# A minibinder against a helix-and-strand surface of a type I restriction endonuclease subunit R

The binder covers a surface of type I restriction endonuclease subunit R from Cyclobacteriaceae where a helix lies beside β-strands. Aliphatic and aromatic side chains fill the space between them, and polar residues line the margins.

Target sequence: MNQEDFPPFPFPQLTIPTFEPRLDFKEDKWWIFDSLRKKFLVLTPEEWVRQHWIQFLILGKNYPKGLFSIEKGMKYNSLQKRTDVLVFDRNGLPYLLIECKAPEVKLNAQVLSQAMTYLHRIECPHLILSNGLNHLVFSWSEKENKLLQSQDLPKSPN

Starting binder sequence (87 residues): MEKKLEVLIDDEEAKEEFKEKVKQFFSQFDGISEEDAEEFIELVEVFFEFFKGKNVEFIFSVNDYSFRADIFYDDDDLFLRLELIKQ

Folding the sequences together gives this model.
């Protein structure tokens, strides 16, 4: 009979607003419920960051849940599996790309280059690059005809 | 202390001059290393590669310093403007 307690929860508090996660521990791993896929995923440091962004955008910023890519993003390129979150506008075009990294990953030029490669291929107007502790936001400004680093998140594509 | 730099970056000869001028600009600030300057140069090169023909504005922060970086066209020439903003 196994008499071990559950292991400590090894994931740090982030600077993204908190939510009430649905967690499970099985097969010696933590799992987190993904409300978009409606199933439990293996919880990794990167998945922890990703789930925070998903819930913050839906609950805190009123992003429509139906505009998040679960499997639709795969038709845009094979890199969708490496893209953490892709949100579409109401016309079905890419709107916001969120590239999530584990909290210990520094957001340097190499990390930015990887995110920009994908952003460029899908022609997405907004990018959030985040390790859950630090966040870089880039938006294409039609008015100024340039890419801007912003302090604000893009408005809901509503 | 120079708080602004503007340099041409759009041809092969300007590429090496741009890097030297950026390193010289950052060297005047205590606590900014040559490695920090090289990181900034890499960021500029990333934006240049992926946003050719487009203007770009970003913030580069190191220690307590913050700089606004603009990559922009004036006529057909491509420039980098770098300015200390201190946050």
């Amino acid at each position: 009979m196994n008499q071990e307690d559950f292991p400590p929860f090894p994931f740090p508090q982030l600077t993204i607003p908190t939510f009430e996660p649905r967690l499970d521990f099985k097969e010696d791993k933590w799992w987190i419920f993904d409300s978009l896929r409606k199933k439990f995923l293996v919880l990794t440091p990167e998945e922890w960051v990703r789930q925070h962004w998903i819930q913050f955008l839906i609950l805190g910023k009123n992003y429509p849940k139906g505009l998040f890519s679960i499997e639709k993003g795969m038709k845009y390129n094979s890199l969708q599996k490496r893209t953490d979150v892709l949100v579409f506008d109401r016309n079905g075009l890419p709107y916001l790309l969120i590239e999530c990294k584990a909290p210990e990953v520094k957001l340097n030029a190499q990390v930015l280059s990887q995110a920009m490669t994908y952003l460029h291929r899908i022609e997405c107007p907004h990018l959030i690059l985040s390790n859950g502790l630090n966040h870089l936001v880039f938006s294409w400004s039609e008015k100024e005809n340039k890419l801007l680093q912003s302090q604000d998140l893009p408005k809901s594509p509503n | 202390m120079e708080k602004k730099l503007e340099v041409l970056i759009d041809d092969e000869e300007a590429k090496e001059e741009f890097k030297e001028k950026v390193k010289q600009f950052f060297s005047q600030f205590d606590g900014i290393s040559e490695e920090d300057a090289e990181e900034f140069i890499e960021l500029v090169e990333v934006f240049f590669e992926f946003f050719k023909g487009k203007n770009v504005e970003f913030i580069f922060s190191v220690n307590d310093y913050s700089f606004r970086a603009d990559i922009f066209y004036d006529d057909d020439d491509l420039f980098l403007r770098l300015e200390l903003i201190k946050q």

The binder's second helix lies along the target helix from Ala109 to His120, and its second strand pairs with the target backbone at Leu147 and Gln149. All structures and binding outcomes described here are computed, not measured. Each mutant is made from the running best and compared with it.

## The paired strand and the surrounding fold

The first mutant changes isoleucine 59 to asparagine in the binder's second strand. Ile59 rests against target Gln149 and forms a backbone hydrogen bond to it. The mutant is predicted to bind much more weakly and is set aside. It cannot be placed reliably on the target, so its contacts are unknown. Asparagine favors strands less than isoleucine does and may loosen the pairing.

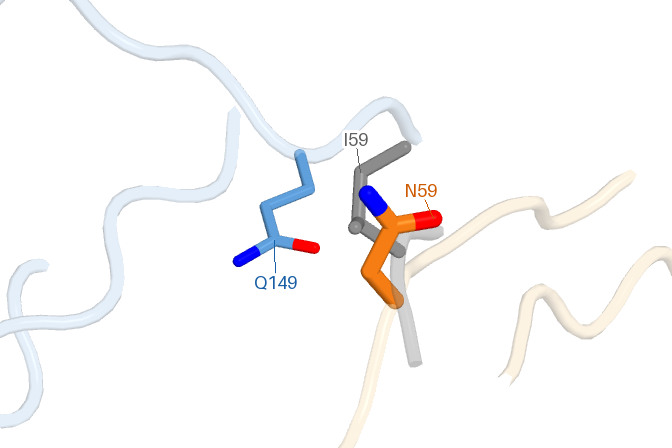
Isoleucine 59 to asparagine beside target Gln149, with the old side chain in gray, the new one in orange and the target in blue. In every panel, a dashed line is a polar contact in that particular model; the description keeps to bonds found in a majority of the models.

Tyrosine 65 to lysine alters a third-strand residue that makes no lasting contact with the target. Predicted binding is essentially unchanged, and Tyr65 stays. The lysine does not engage the target either, which probably explains the tolerance.

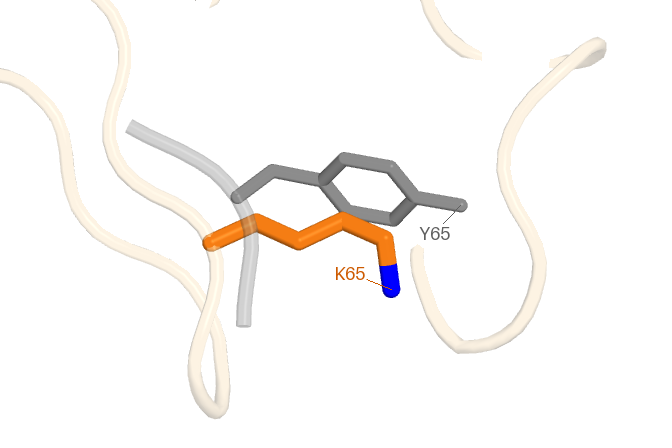
Tyrosine 65 to lysine, with no target residue near enough to draw.

Phenylalanine 51 to tyrosine is next combined with isoleucine 59 to asparagine. Binder Phe51 lies in a loop against target Met116 and Leu147, while Ile59 meets target Gln149. The pair is computed to be strongly unfavorable and is dropped. No dependable model of the complex emerges. Because Asn59 alone has a similar effect, the result says little about Tyr51.

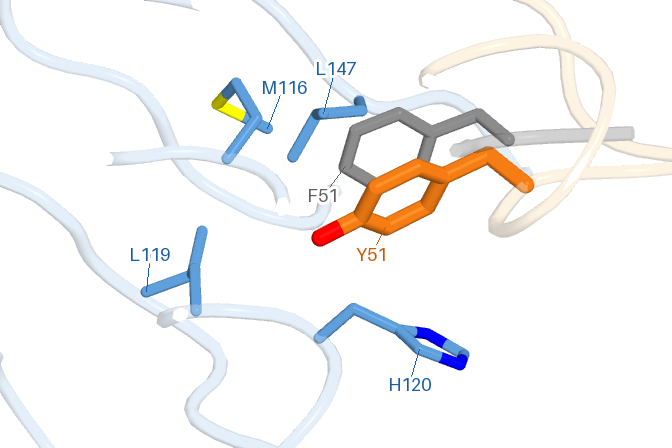
Phenylalanine 51 to tyrosine near target Met116, Leu119, His120 and Leu147.

Phenylalanine 18 to methionine falls in the binder's first helix, where Phe18 has no persistent target contact. This mutant is predicted to bind more tightly and becomes the running best. Met18 also stays out of the interface, so the contacts do not explain the gain.

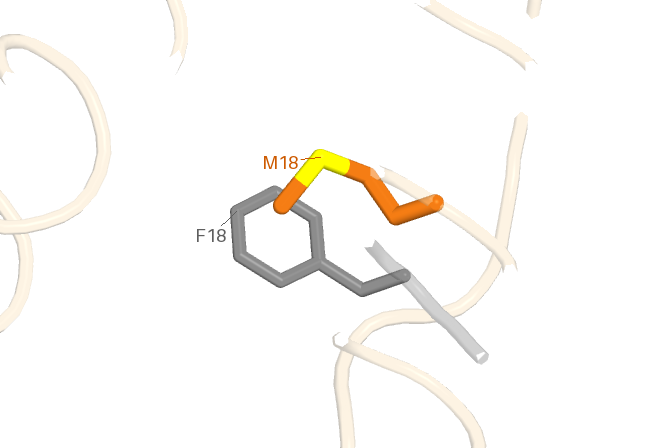
Phenylalanine 18 to methionine, with no target residue within drawing range.

## The interface helix and the adjoining strand

Valine 46 to tryptophan and phenylalanine 50 to leucine are made together in the binder's second helix. Val46 contacts target Leu112 and Ser113, and Phe50 covers target Met116, Thr117 and His120. The mutant is predicted to bind much more weakly, and neither mutation is kept. Trp46 loses Leu112 and Leu50 loses Thr117, although binder Glu39 and Phe58 settle against target Ala109 and Phe138, respectively. Adding bulk on one turn while removing it from the next may spoil the fit between the helices, but the two effects cannot be separated.

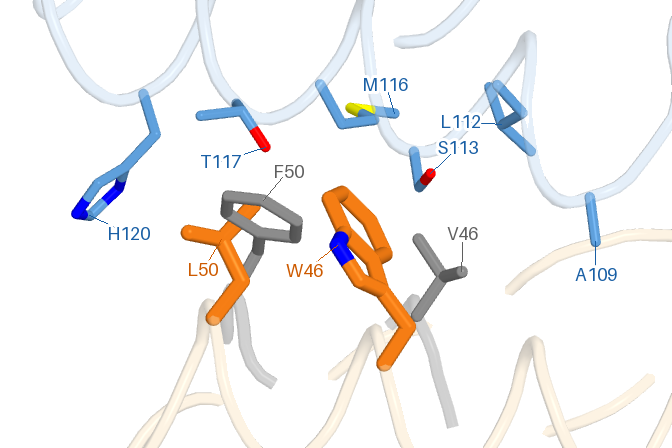
Valine 46 to tryptophan and phenylalanine 50 to leucine against target Leu112, Ser113, Met116, Thr117 and His120.

In the paired strand, phenylalanine 58 to glutamine replaces a ring that only grazes target Phe138 and Gln149. The mutation is computed to be highly unfavorable and is discarded. The binder's placement becomes uncertain, which suggests that the ring matters more than its light contacts imply, perhaps by supporting the binder's own fold.

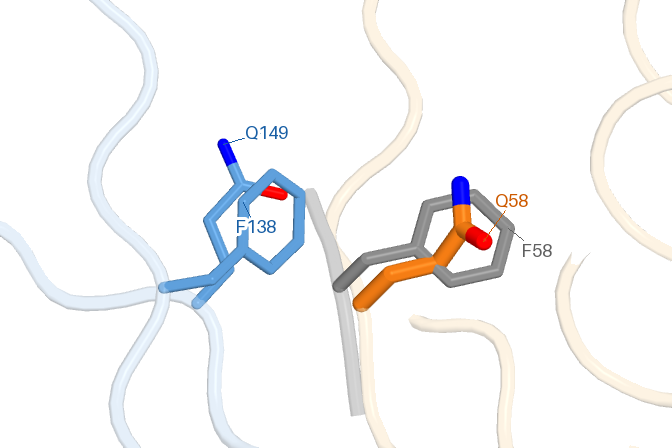
Phenylalanine 58 to glutamine beside target Phe138 and Gln149.

Phenylalanine 58 to tyrosine adds a hydroxyl to the same ring, at the fringe of target Phe138 and Gln149. Much weaker binding is again predicted, so Phe58 remains. This complex is also too uncertain to interpret. Aromatic character is apparently not enough, and both replacements may bring a polar group into a nonpolar space.

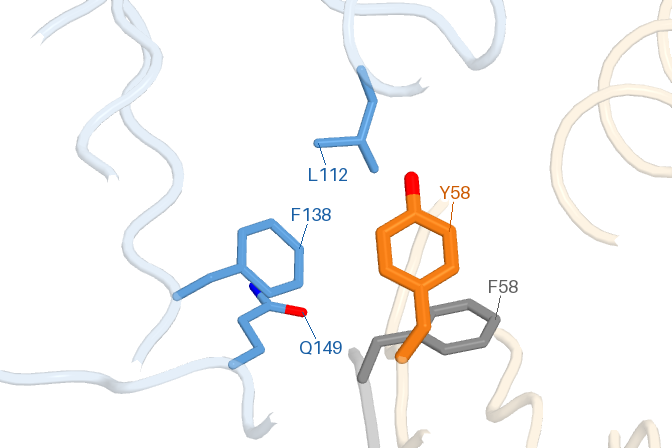
Phenylalanine 58 to tyrosine near target Leu112, Phe138 and Gln149.

Phenylalanine 50 to methionine puts a flexible chain in place of the ring lying across target Met116, Thr117 and His120. The change is computed to be unfavorable and is not carried forward. Met50 reaches the same residues, but binder Val46 loses contact with target Leu112. A broad, rigid ring may seat the helix better, an interpretation that also fits the earlier mutant containing Leu50.

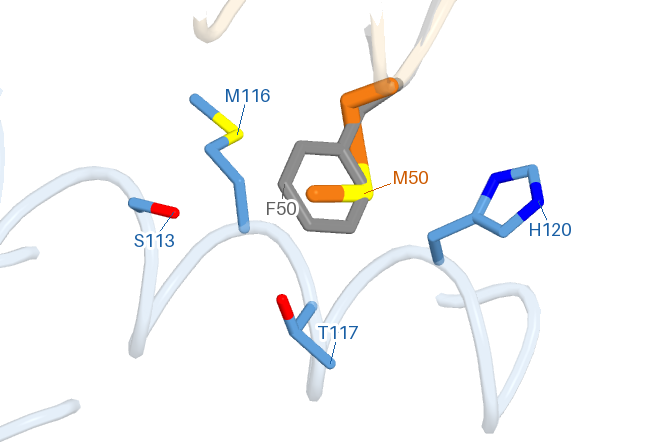
Phenylalanine 50 to methionine against target Ser113, Met116, Thr117 and His120.

Leucine 43 to methionine changes a second-helix residue that touches target Ala109. Tighter binding is predicted, and Met43 joins Met18 in the running best. The methionine keeps the Ala109 contact and extends to target Asn108 and Leu112. Its longer, unbranched side chain probably adapts more easily to the start of the target helix.

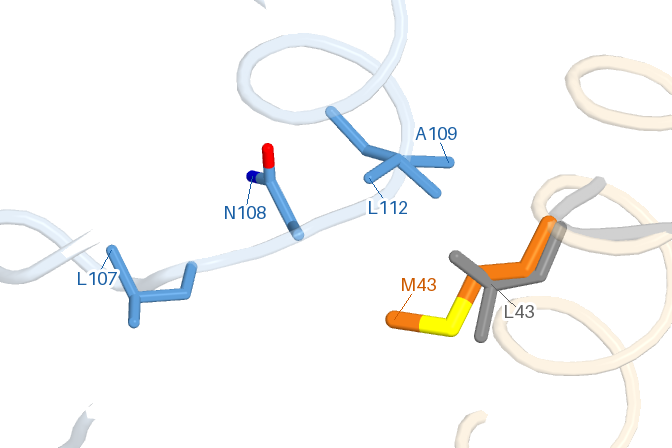
Leucine 43 to methionine beside target Leu107, Asn108, Ala109 and Leu112.

Glutamate 39 to aspartate shortens a side chain one turn away, which leans on target Asn108 and hydrogen-bonds to the backbone of Ala109. The mutation is computed to be neutral, and Glu39 is retained. Asp39 preserves these interactions, and binder Asp36 gains a salt bridge to target Lys106 without evident benefit. Either acid seems able to cap the target helix, since backbone amides at the start of a helix are good partners for a carboxylate.

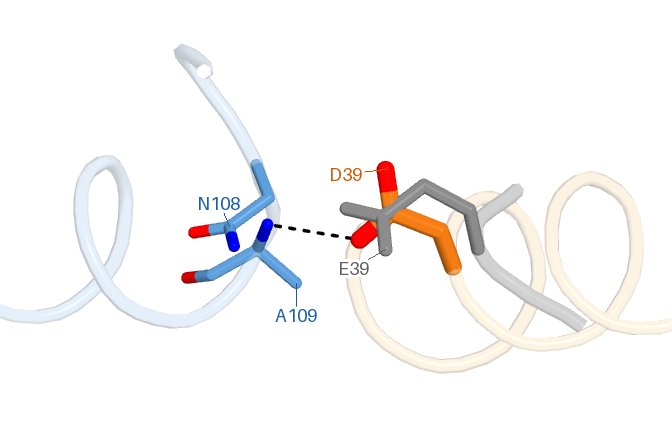
Glutamate 39 to aspartate beside target Asn108 and Ala109.

## The connecting loop and the sheet

Glycine 53 to proline alters the binder loop between the interface helix and the paired strand, where Gly53 brushes target Asn145. The mutant is predicted to bind far more weakly, so the glycine stays. Pro53 has no sustained target contact. Losing so faint a touch is unlikely to explain the result, and proline's restricted backbone more plausibly distorts the loop.

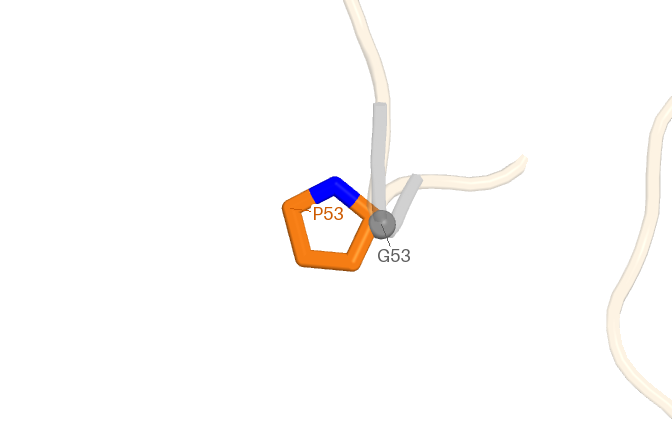
Glycine 53 to proline, with no target residue close enough to show.

Aspartate 70 to glutamate lengthens a third-strand residue that forms a salt bridge with target Lys146. Computed binding is about the same, and the running best keeps Asp70. Glu70 forms the same bridge, presumably because the flexible lysine accommodates either length.

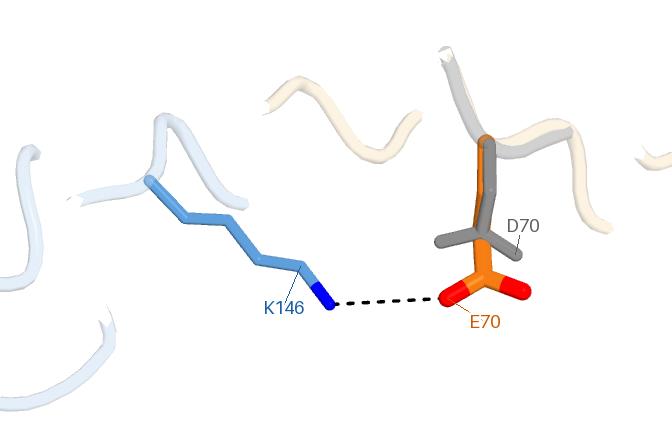
Aspartate 70 to glutamate beside target Lys146.

Valine 56 to leucine enlarges a residue of the paired strand that sits against target Leu147. This mutation is computed to be strongly unfavorable and is left behind. Leu56 still meets Leu147, and binder Glu39 adds packing against target Ala109, so the contacts offer no clear cause. The smaller, β-branched valine may better suit both the strand and the available space.

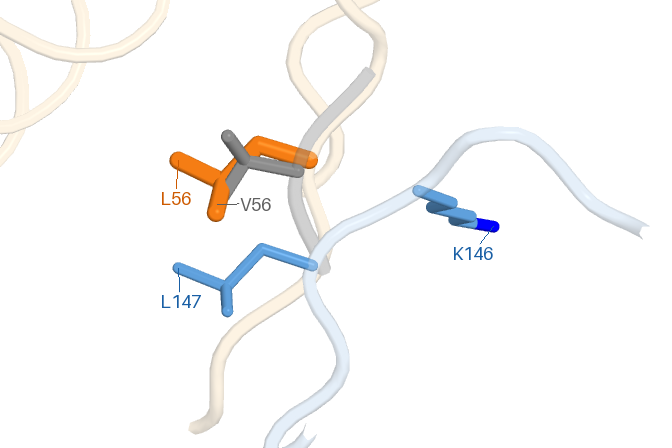
Valine 56 to leucine near target Lys146 and Leu147.

Phenylalanine 51 to tyrosine is now paired with phenylalanine 79 to isoleucine. Binder Phe51 contacts target Met116 and Leu147, whereas Phe79, in the binder's fourth strand, has no regular partner on the target. The combination is computed to be favorable, and both mutations enter the running best. Tyr51 keeps the old contacts, adds target His120 and Trp140, and hydrogen-bonds to His120, while Ile79 remains outside the interface. A ring that covers nonpolar surface and offers its hydroxyl to a histidine is a plausible source of the gain, but Ile79 could contribute through the fold, and neither mutation is tested alone.

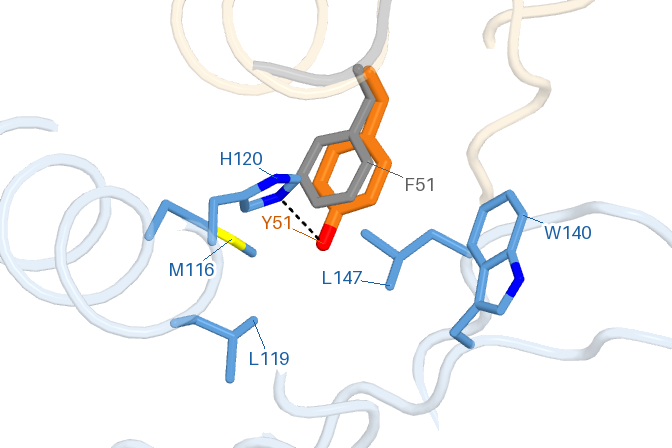
Phenylalanine 51 to tyrosine among target Met116, Leu119, His120, Trp140 and Leu147.

Tyrosine 51 to glutamate exchanges that ring, with its contacts to target Met116, His120, Trp140 and Leu147, for an acidic side chain. The mutant is predicted to bind more weakly, and Tyr51 is kept. Glu51 still touches Met116 and Leu147 but loses Trp140 and His120, including the hydrogen bond. Binder Val56 also parts from target Leu147, while binder Phe58 closes on target Phe138. A carboxylate is probably a poor substitute for a ring on this largely nonpolar patch.

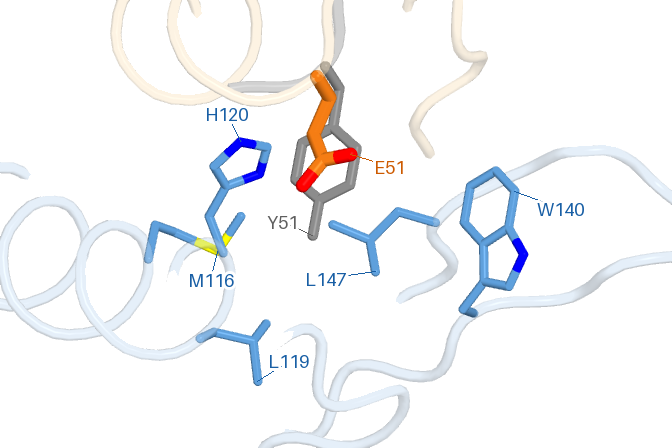
Tyrosine 51 to glutamate among target Met116, Leu119, His120, Trp140 and Leu147.

## The complete interface

The best design overall carries phenylalanine 18 to methionine, leucine 43 to methionine, phenylalanine 51 to tyrosine and phenylalanine 79 to isoleucine. It is predicted to bind much more tightly than the starting design, and its interface is modeled with confidence.

Final binder sequence: MEKKLEVLIDDEEAKEEMKEKVKQFFSQFDGISEEDAEEFIEMVEVFFEFYKGKNVEFIFSVNDYSFRADIFYDDDDLILRLELIKQ

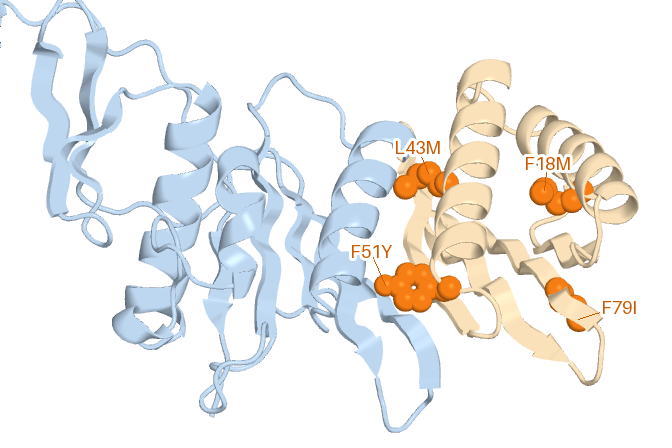
The final complex, with the target in pale blue, the binder in pale orange and the side chains that differ from the start as orange spheres.

The predictions favor a binder helix with a closely fitted nonpolar face, in which Val46 meets target Ala109, Leu112 and Ser113, and Phe50 covers target Met116, Thr117 and His120. Binder Phe47, which is never varied, spans target Leu112, Met116, Phe138 and Leu147. Methionine is preferred to leucine at binder position 43, although it retains only its contact with target Ala109 in the final model. Position 51 suits an aromatic ring, with tyrosine able to hydrogen-bond to target His120. Away from the interface, the binder is predicted to benefit from Met18, while Ile79 is supported only together with Tyr51.

The favored design also pairs its strand, through Asn55, Glu57 and Ile59, with target Leu147 and Gln149, and keeps nonpolar Val56, Phe58 and Ile59. Acids serve the margins, with binder position 39 at the start of the target helix and positions 57 and 70 beside target Lys146. Either acid is tolerated at 39 and 70. The predictions argue against polar replacements at binder positions 58 and 59, leucine at 56, proline at 53, glutamate at 51, methionine at 50, and tryptophan at 46 combined with leucine at 50.